An arginine on one strand of the target lies beside an exposed leucine, placing a positive charge right next to a greasy patch. The target is a histone acetyltransferase Rv0428c-like SH3 domain-containing protein from Salana multivorans, and the binder is a 93-residue minibinder. Every structure and outcome here is a computed prediction, and nothing has been measured.

Target sequence: MERLQLGERVVIRYRLPNDTSDGLGPSLSDALGRLVELRPDAVVVQTRRGPVTIPHDAILLVKRVPPPPPPRGRTRPVDPPRPLA

Starting design: MSIEEAFELLEKSKSYREFAKYFEILRNFFEREGVTRSQMEIVYRILKKLIKSSKRNLDAMNLIMDFIMFLEEKGANQELIQELYDLYEEYAQ

The arginine is target R9 and the leucine L32. Binder helix 5 runs past them, while helix 4 faces target V11, R13, K63 and residues 28 to 30. Replacements always refer to the binder, and each mutant is built from and compared with the best design so far.

## Mutant 1: E89N

E89N is a much poorer predicted binder. In helix 5, E89 forms a salt bridge with target R9 and rests against L32. Asparagine is shorter and neutral, so it probably cannot do the same job, and the binder no longer docks convincingly.

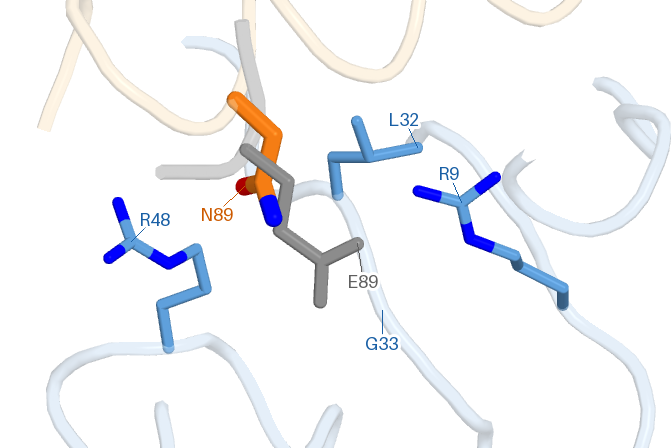
E89N near target R9, L32 and R48, with the old side chain gray, the new one orange and target residues blue. Only one of the repeated predictions is pictured each time, with dashes for its possible hydrogen bonds; only those that persist from model to model count as bonds in the text.

## Mutant 2: M65S, Q82F, D86E, E89Y

Together, M65S, Q82F, D86E and E89Y give a far poorer predicted binder, with no reliable placement. They alter the residues meeting target V11 and D30 (M65), P66 and P69 (Q82), and R9 (D86 and E89). Losing E89 could be enough, but the effects cannot be separated.

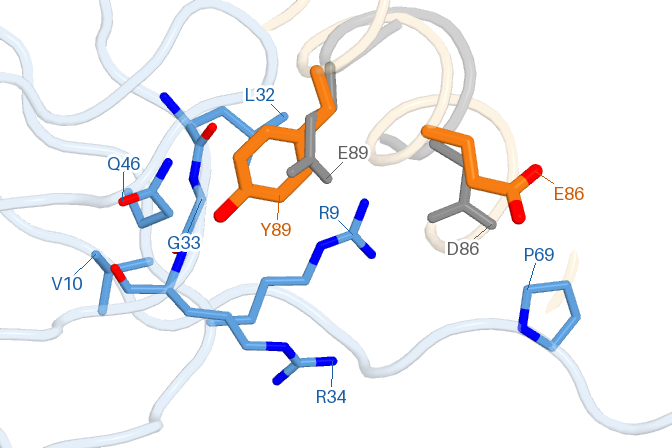
E89Y and D86E, laid onto the earlier pose, near target R9, L32 and P69.

## Mutant 3: E89K

With E89K, the design is a much poorer predicted binder. No trustworthy complex emerges. Lysine has the length to reach target L32, but its positive charge would be expected to repel R9.

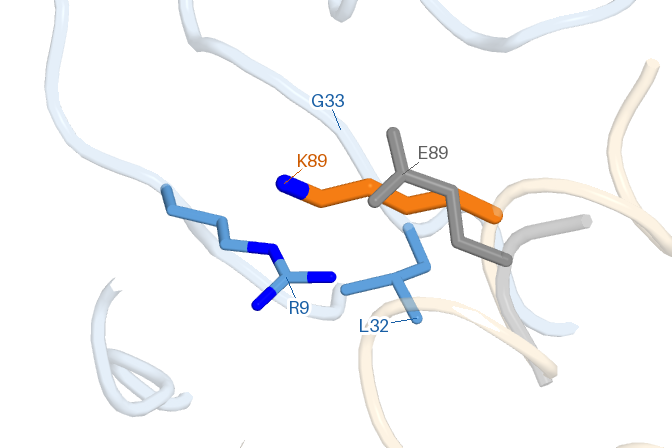
E89K, laid onto the earlier pose, beside target R9, L32 and G33.

## Mutant 4: N62V

N62V is a better predicted binder and becomes the best design so far. This helix 4 position keeps its backbone hydrogen bond to target R13 and its contact with L28, which may favor a nonpolar neighbor. Elsewhere, binder Q82 gains a hydrogen bond to the backbone of target P67.

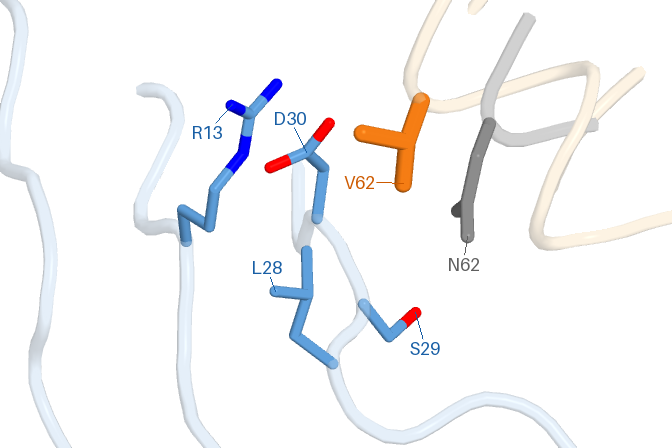
N62V among target R13, L28, S29 and D30.

## Mutant 5: S38E, Q82Y

S38E with Q82Y makes a better predicted binder, and both carry forward. Position 38, in helix 3, has no lasting target contact before or after. In helix 5, Y82 trades glutamine's P66 contact and P67 hydrogen bond for a place along target P67, P68 and P69. Aromatic rings often suit prolines, though neither replacement is tested alone.

Binder Y85 also gains target V11, while V62 loses R13 and L28, and M69 loses L61.

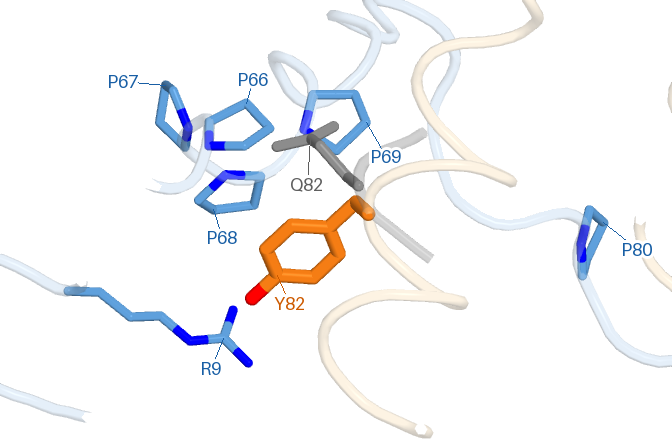
Q82Y beside the target prolines P66 to P69.

## Mutant 6: E72T

A much poorer predicted binder results from E72T. Threonine keeps this helix 4 position against target P66 but loses the salt bridge to K63, the likely cost. Binder Y88 also leaves target L32, and the return of V62 to R13 does not compensate.

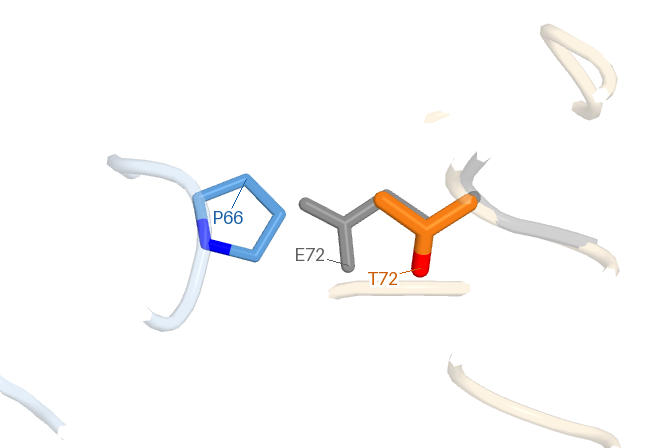
E72T near target P66, with the old binder laid onto the new pose.

## Mutant 7: L58S, D59N, Y82E, Y88F

The combination of L58S, D59N, Y82E and Y88F is a better predicted binder, and all four are kept. In helix 4, L58 and D59 lie against target P26. S58 and N59 instead hydrogen bond to the backbone of L28, with S58 also touching S29. Small polar side chains suit such exposed backbone, and binder V62 now rests against R13 and L28.

E82 meets target P66 and P69, so a ring is not required by the prolines. F88 adds D30 to tyrosine's L32 contact, while binder E72 loses P66 and Y85 loses V11. No single replacement can take the credit.

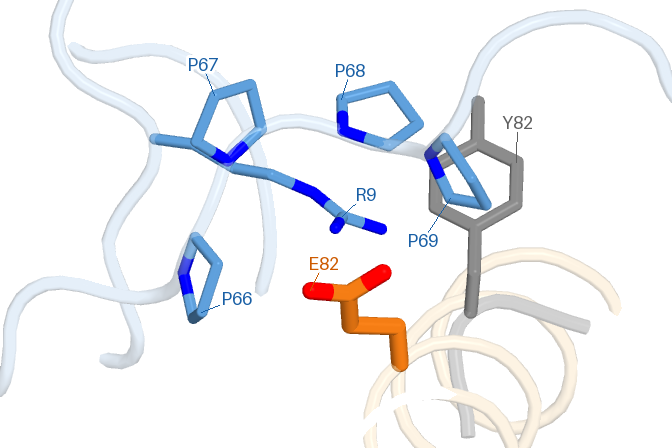
Y82E near target R9 and P66 to P69.

## Mutant 8: M61F

M61F leaves a far poorer predicted binder. Either side chain only grazes target D30, yet the binder shifts. S58 and N59 lose their hold on target L28 and S29, and binder R56 comes up against the like charge of target R49. The rigid ring may disturb how helix 4 sits.

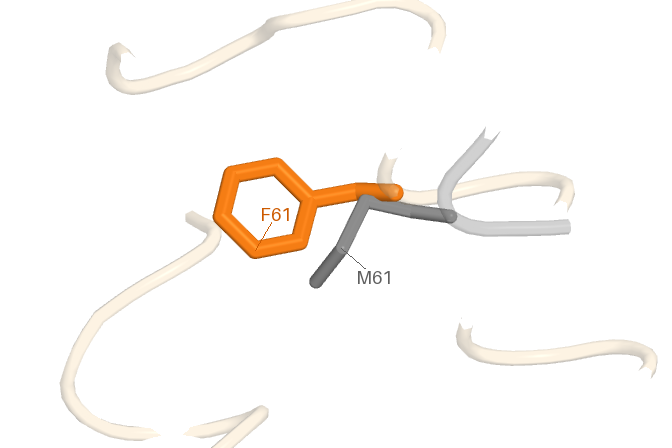
M61F, with no target residue close enough to be drawn.

## Mutant 9: Q78W, E79N, D86N, E89L

Combining Q78W, E79N, D86N and E89L yields a much poorer predicted binder. It finds no dependable position. Q78 and E79 have little or no target contact to lose, whereas D86N and E89L strip away the charges paired with target R9, the more plausible cause.

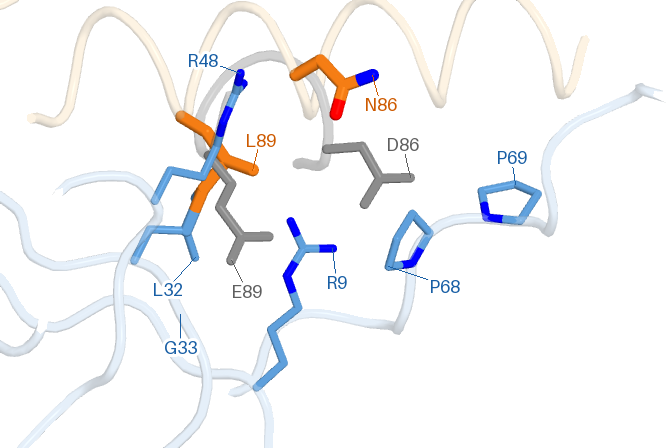
E89L and D86N near target R9, L32 and R48.

## Mutant 10: V62Y, E72L, E89D, E90D

The mutant carrying V62Y, E72L, E89D and E90D is a far poorer predicted binder. It docks differently, with Y62 keeping only target L28 and L72 exchanging the K63 salt bridge for V11 and V65. D89 leaves R9 for R49, with which D90 forms a salt bridge. Aspartate may be too short at 89, but the other replacements cloud that reading.

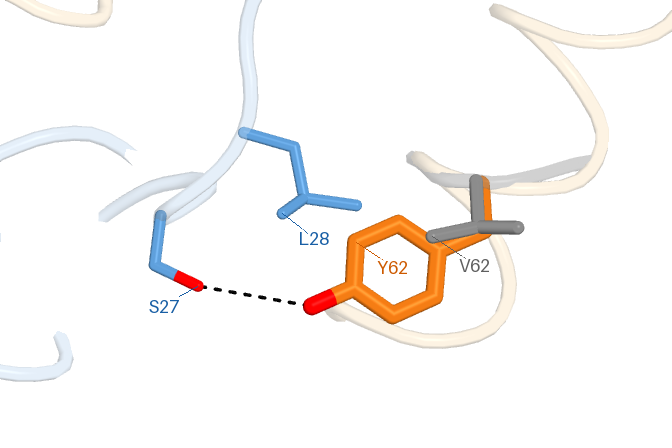
V62Y near target S27 and L28, with the old binder laid onto the new pose.

## Mutant 11: A92L

A92L is a poorer predicted binder. In the binder's terminal loop, alanine just brushes target R49, and leucine adds only glancing contact with D30, A31 and L32. Binder Y85 loses L32 and F88 loses D30, suggesting that the added bulk crowds its neighbors.

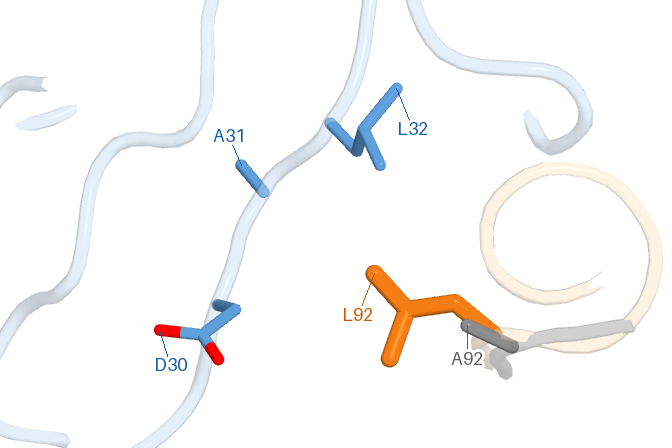
A92L beside target D30, A31 and L32.

## Mutant 12: Q78I, E89R

Q78I plus E89R produces a much poorer predicted binder. Its placement is uncertain. Q78 only skims target P66, so the likelier problem is an arginine facing target R9 and R48, where glutamate complements their charge.

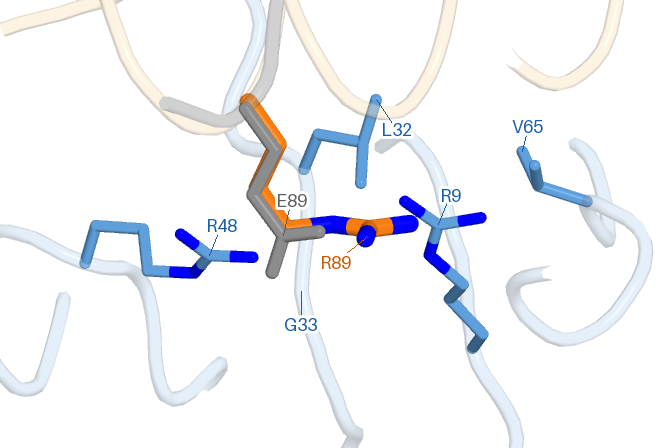
E89R, laid onto the earlier pose, near target R9, L32 and R48.

## Mutant 13: E79Q

E79Q is neither a better nor a poorer predicted binder, and is not kept. Neither side chain stays in touch with the target, so this helix 5 charge appears dispensable.

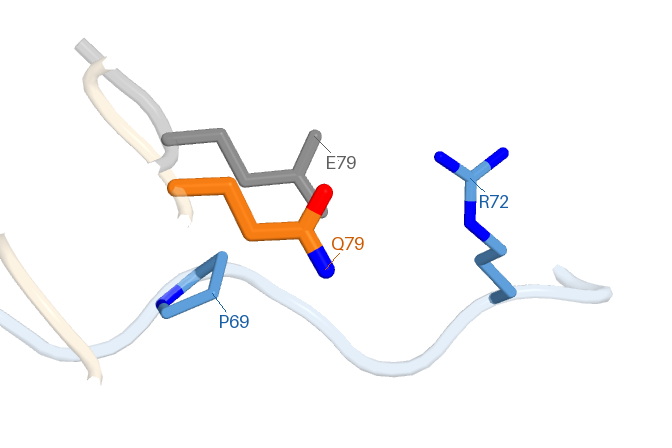
E79Q near target P69 and R72.

## Mutant 14: E89F

The E89F mutant is a far poorer predicted binder. It has no credible docking. A ring might cover target L32, but it cannot pair with R9, which suggests that nonpolar contact is no substitute for the charge.

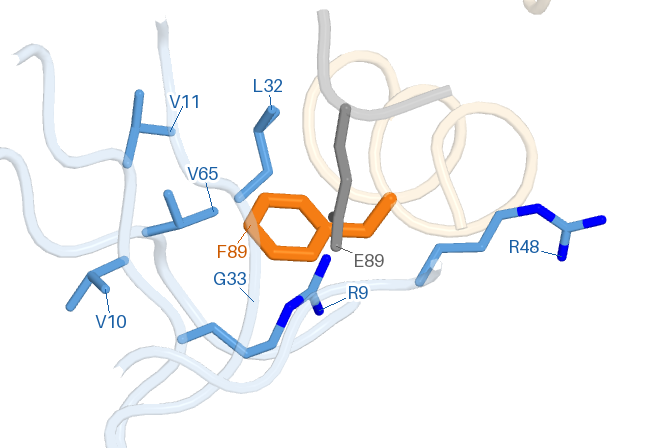
E89F among target R9, V11, L32 and R48.

## Mutant 15: E79D, Y85W

With E79D and Y85W comes a much poorer predicted binder. The complex cannot be placed reliably. Y85 nestles among target L32, V65 and P66, where tryptophan may be too large. Position 79 tolerates glutamine, making Y85W the stronger suspect, though it is not isolated.

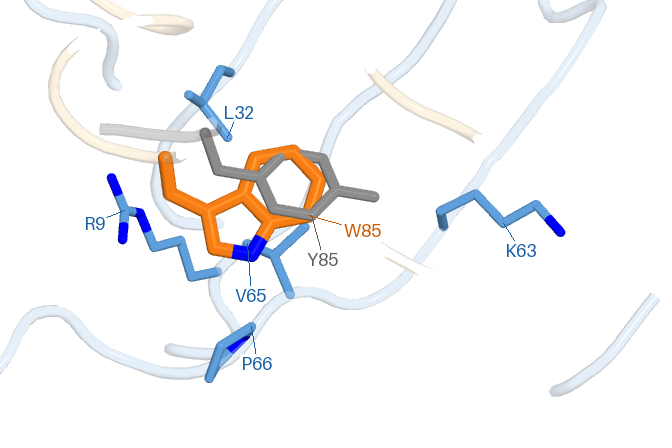
Y85W among target R9, L32, V65 and P66.

## Mutant 16: E79N, E83Q, F88T, E90Y

E79N, E83Q, F88T and E90Y add up to a poorer predicted binder. Positions 79 and 83 stay clear of the target, and Y90 leans more firmly than glutamate on target R48. T88 hardly reaches L32, whereas phenylalanine covers both it and D30, and that lost coverage may explain the decline.

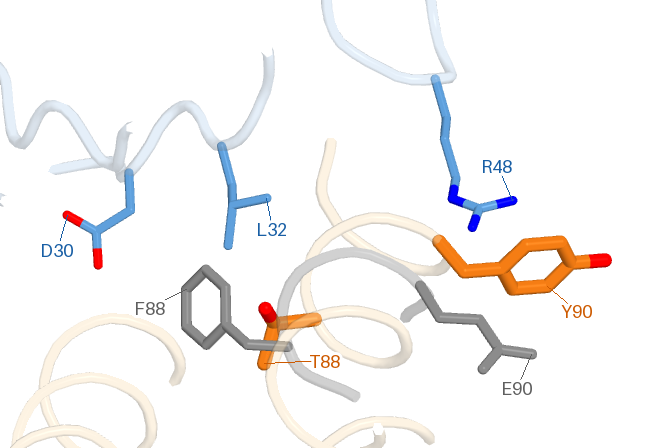
F88T and E90Y near target D30, L32 and R48.

## Mutant 17: E90A

E90A is about as good a predicted binder as the best design so far, which stays in place. Glutamate only grazes target R48 and R49, and alanine still grazes R48. Merely being near arginines does not seem to make an acid useful.

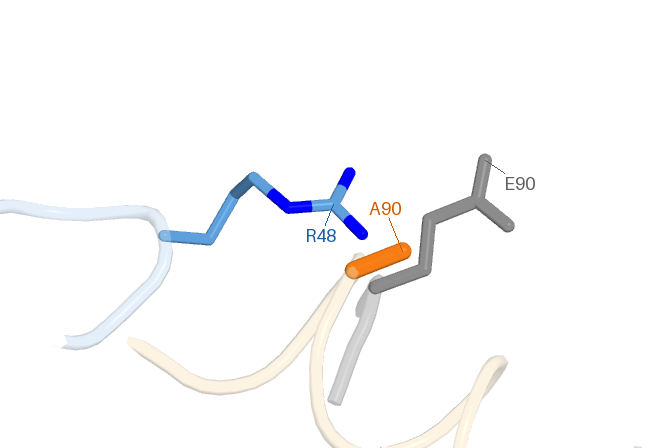
E90A beside target R48.

## Mutant 18: E72K, F88Y, E90K, Q93Y

Introducing E72K, F88Y, E90K and Q93Y gives a far poorer predicted binder. K72 touches target P66 but has no salt bridge to K63, echoing E72T. Y88 keeps D30 and loses L32, K90 skims R48, and Y93 meets R49 as glutamine does. Binder M65 and M69 also lose target V11. Adding lysines against this basic surface probably contributes.

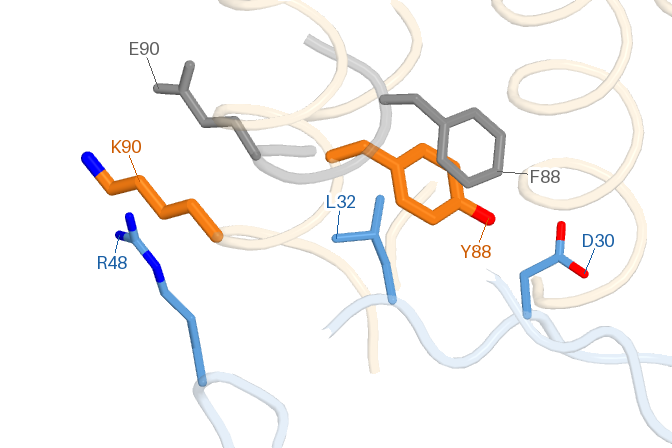
F88Y and E90K near target D30, L32 and R48.

## Mutant 19: M65L, E82A, D86S, F88Y

M65L, E82A, D86S and F88Y together make a much poorer predicted binder. L65 loses target V11, A82 loses P69, S86 gives up the R9 salt bridge, and Y88 only brushes D30 and L32. Binder S58 and N59 also release the L28 backbone. Both helices loosen, so the cause cannot be narrowed down.

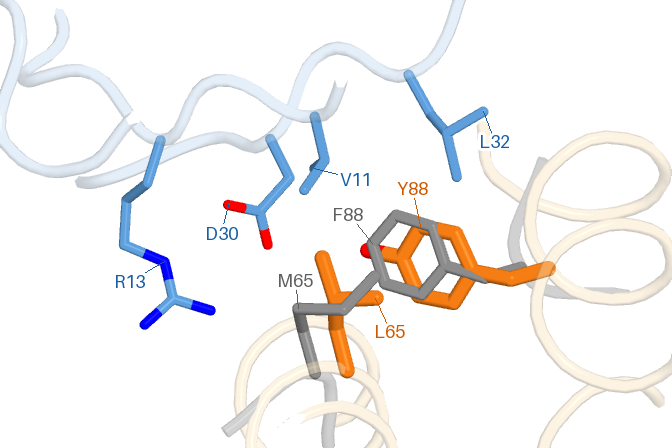
M65L and F88Y near target V11, R13, D30 and L32.

## What the target wants

The best design overall is mutant 7, a far better predicted binder than the start, with a confidently modelled interface. It carries S38E, L58S, D59N, N62V, Q82E and Y88F.

Final design: MSIEEAFELLEKSKSYREFAKYFEILRNFFEREGVTREQMEIVYRILKKLIKSSKRNSNAMVLIMDFIMFLEEKGANQELIEELYDLFEEYAQ

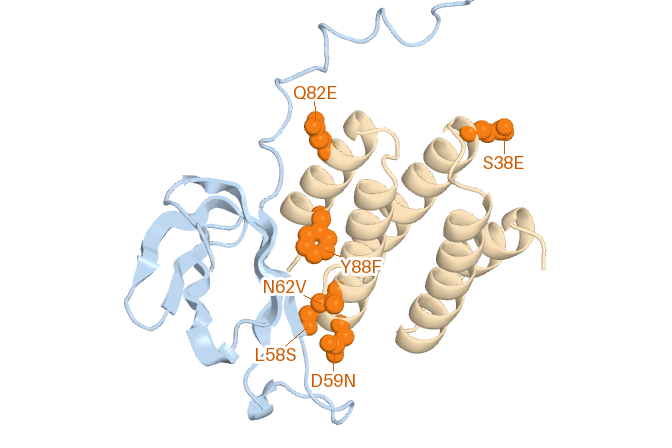
The final complex, with the target pale blue, the binder pale orange and side chains that differ from the start as orange spheres.

The predictions favor acids facing the target's basic strand residues: binder E89 and D86 at R9, E72 at K63, and D66 at R13. The evidence is strongest for glutamate at 89 and 72, while D86 changes only in combinations and D66 is untested.

Between the charges, they favor nonpolar contact, with binder V62 against target L28, M65 and M69 against V11, and Y85 and F88 around L32. Small polar residues at 58 and 59 suit the L28 backbone, though they arrive with other replacements. Position 82 accommodates several side chains along the prolines, and 79 and 90 can give up their charge.

The predictions disfavor neutral or positive residues at 89 and 72, phenylalanine at 61 and leucine at 92, and probably also a larger ring at 85 or a small residue at 88.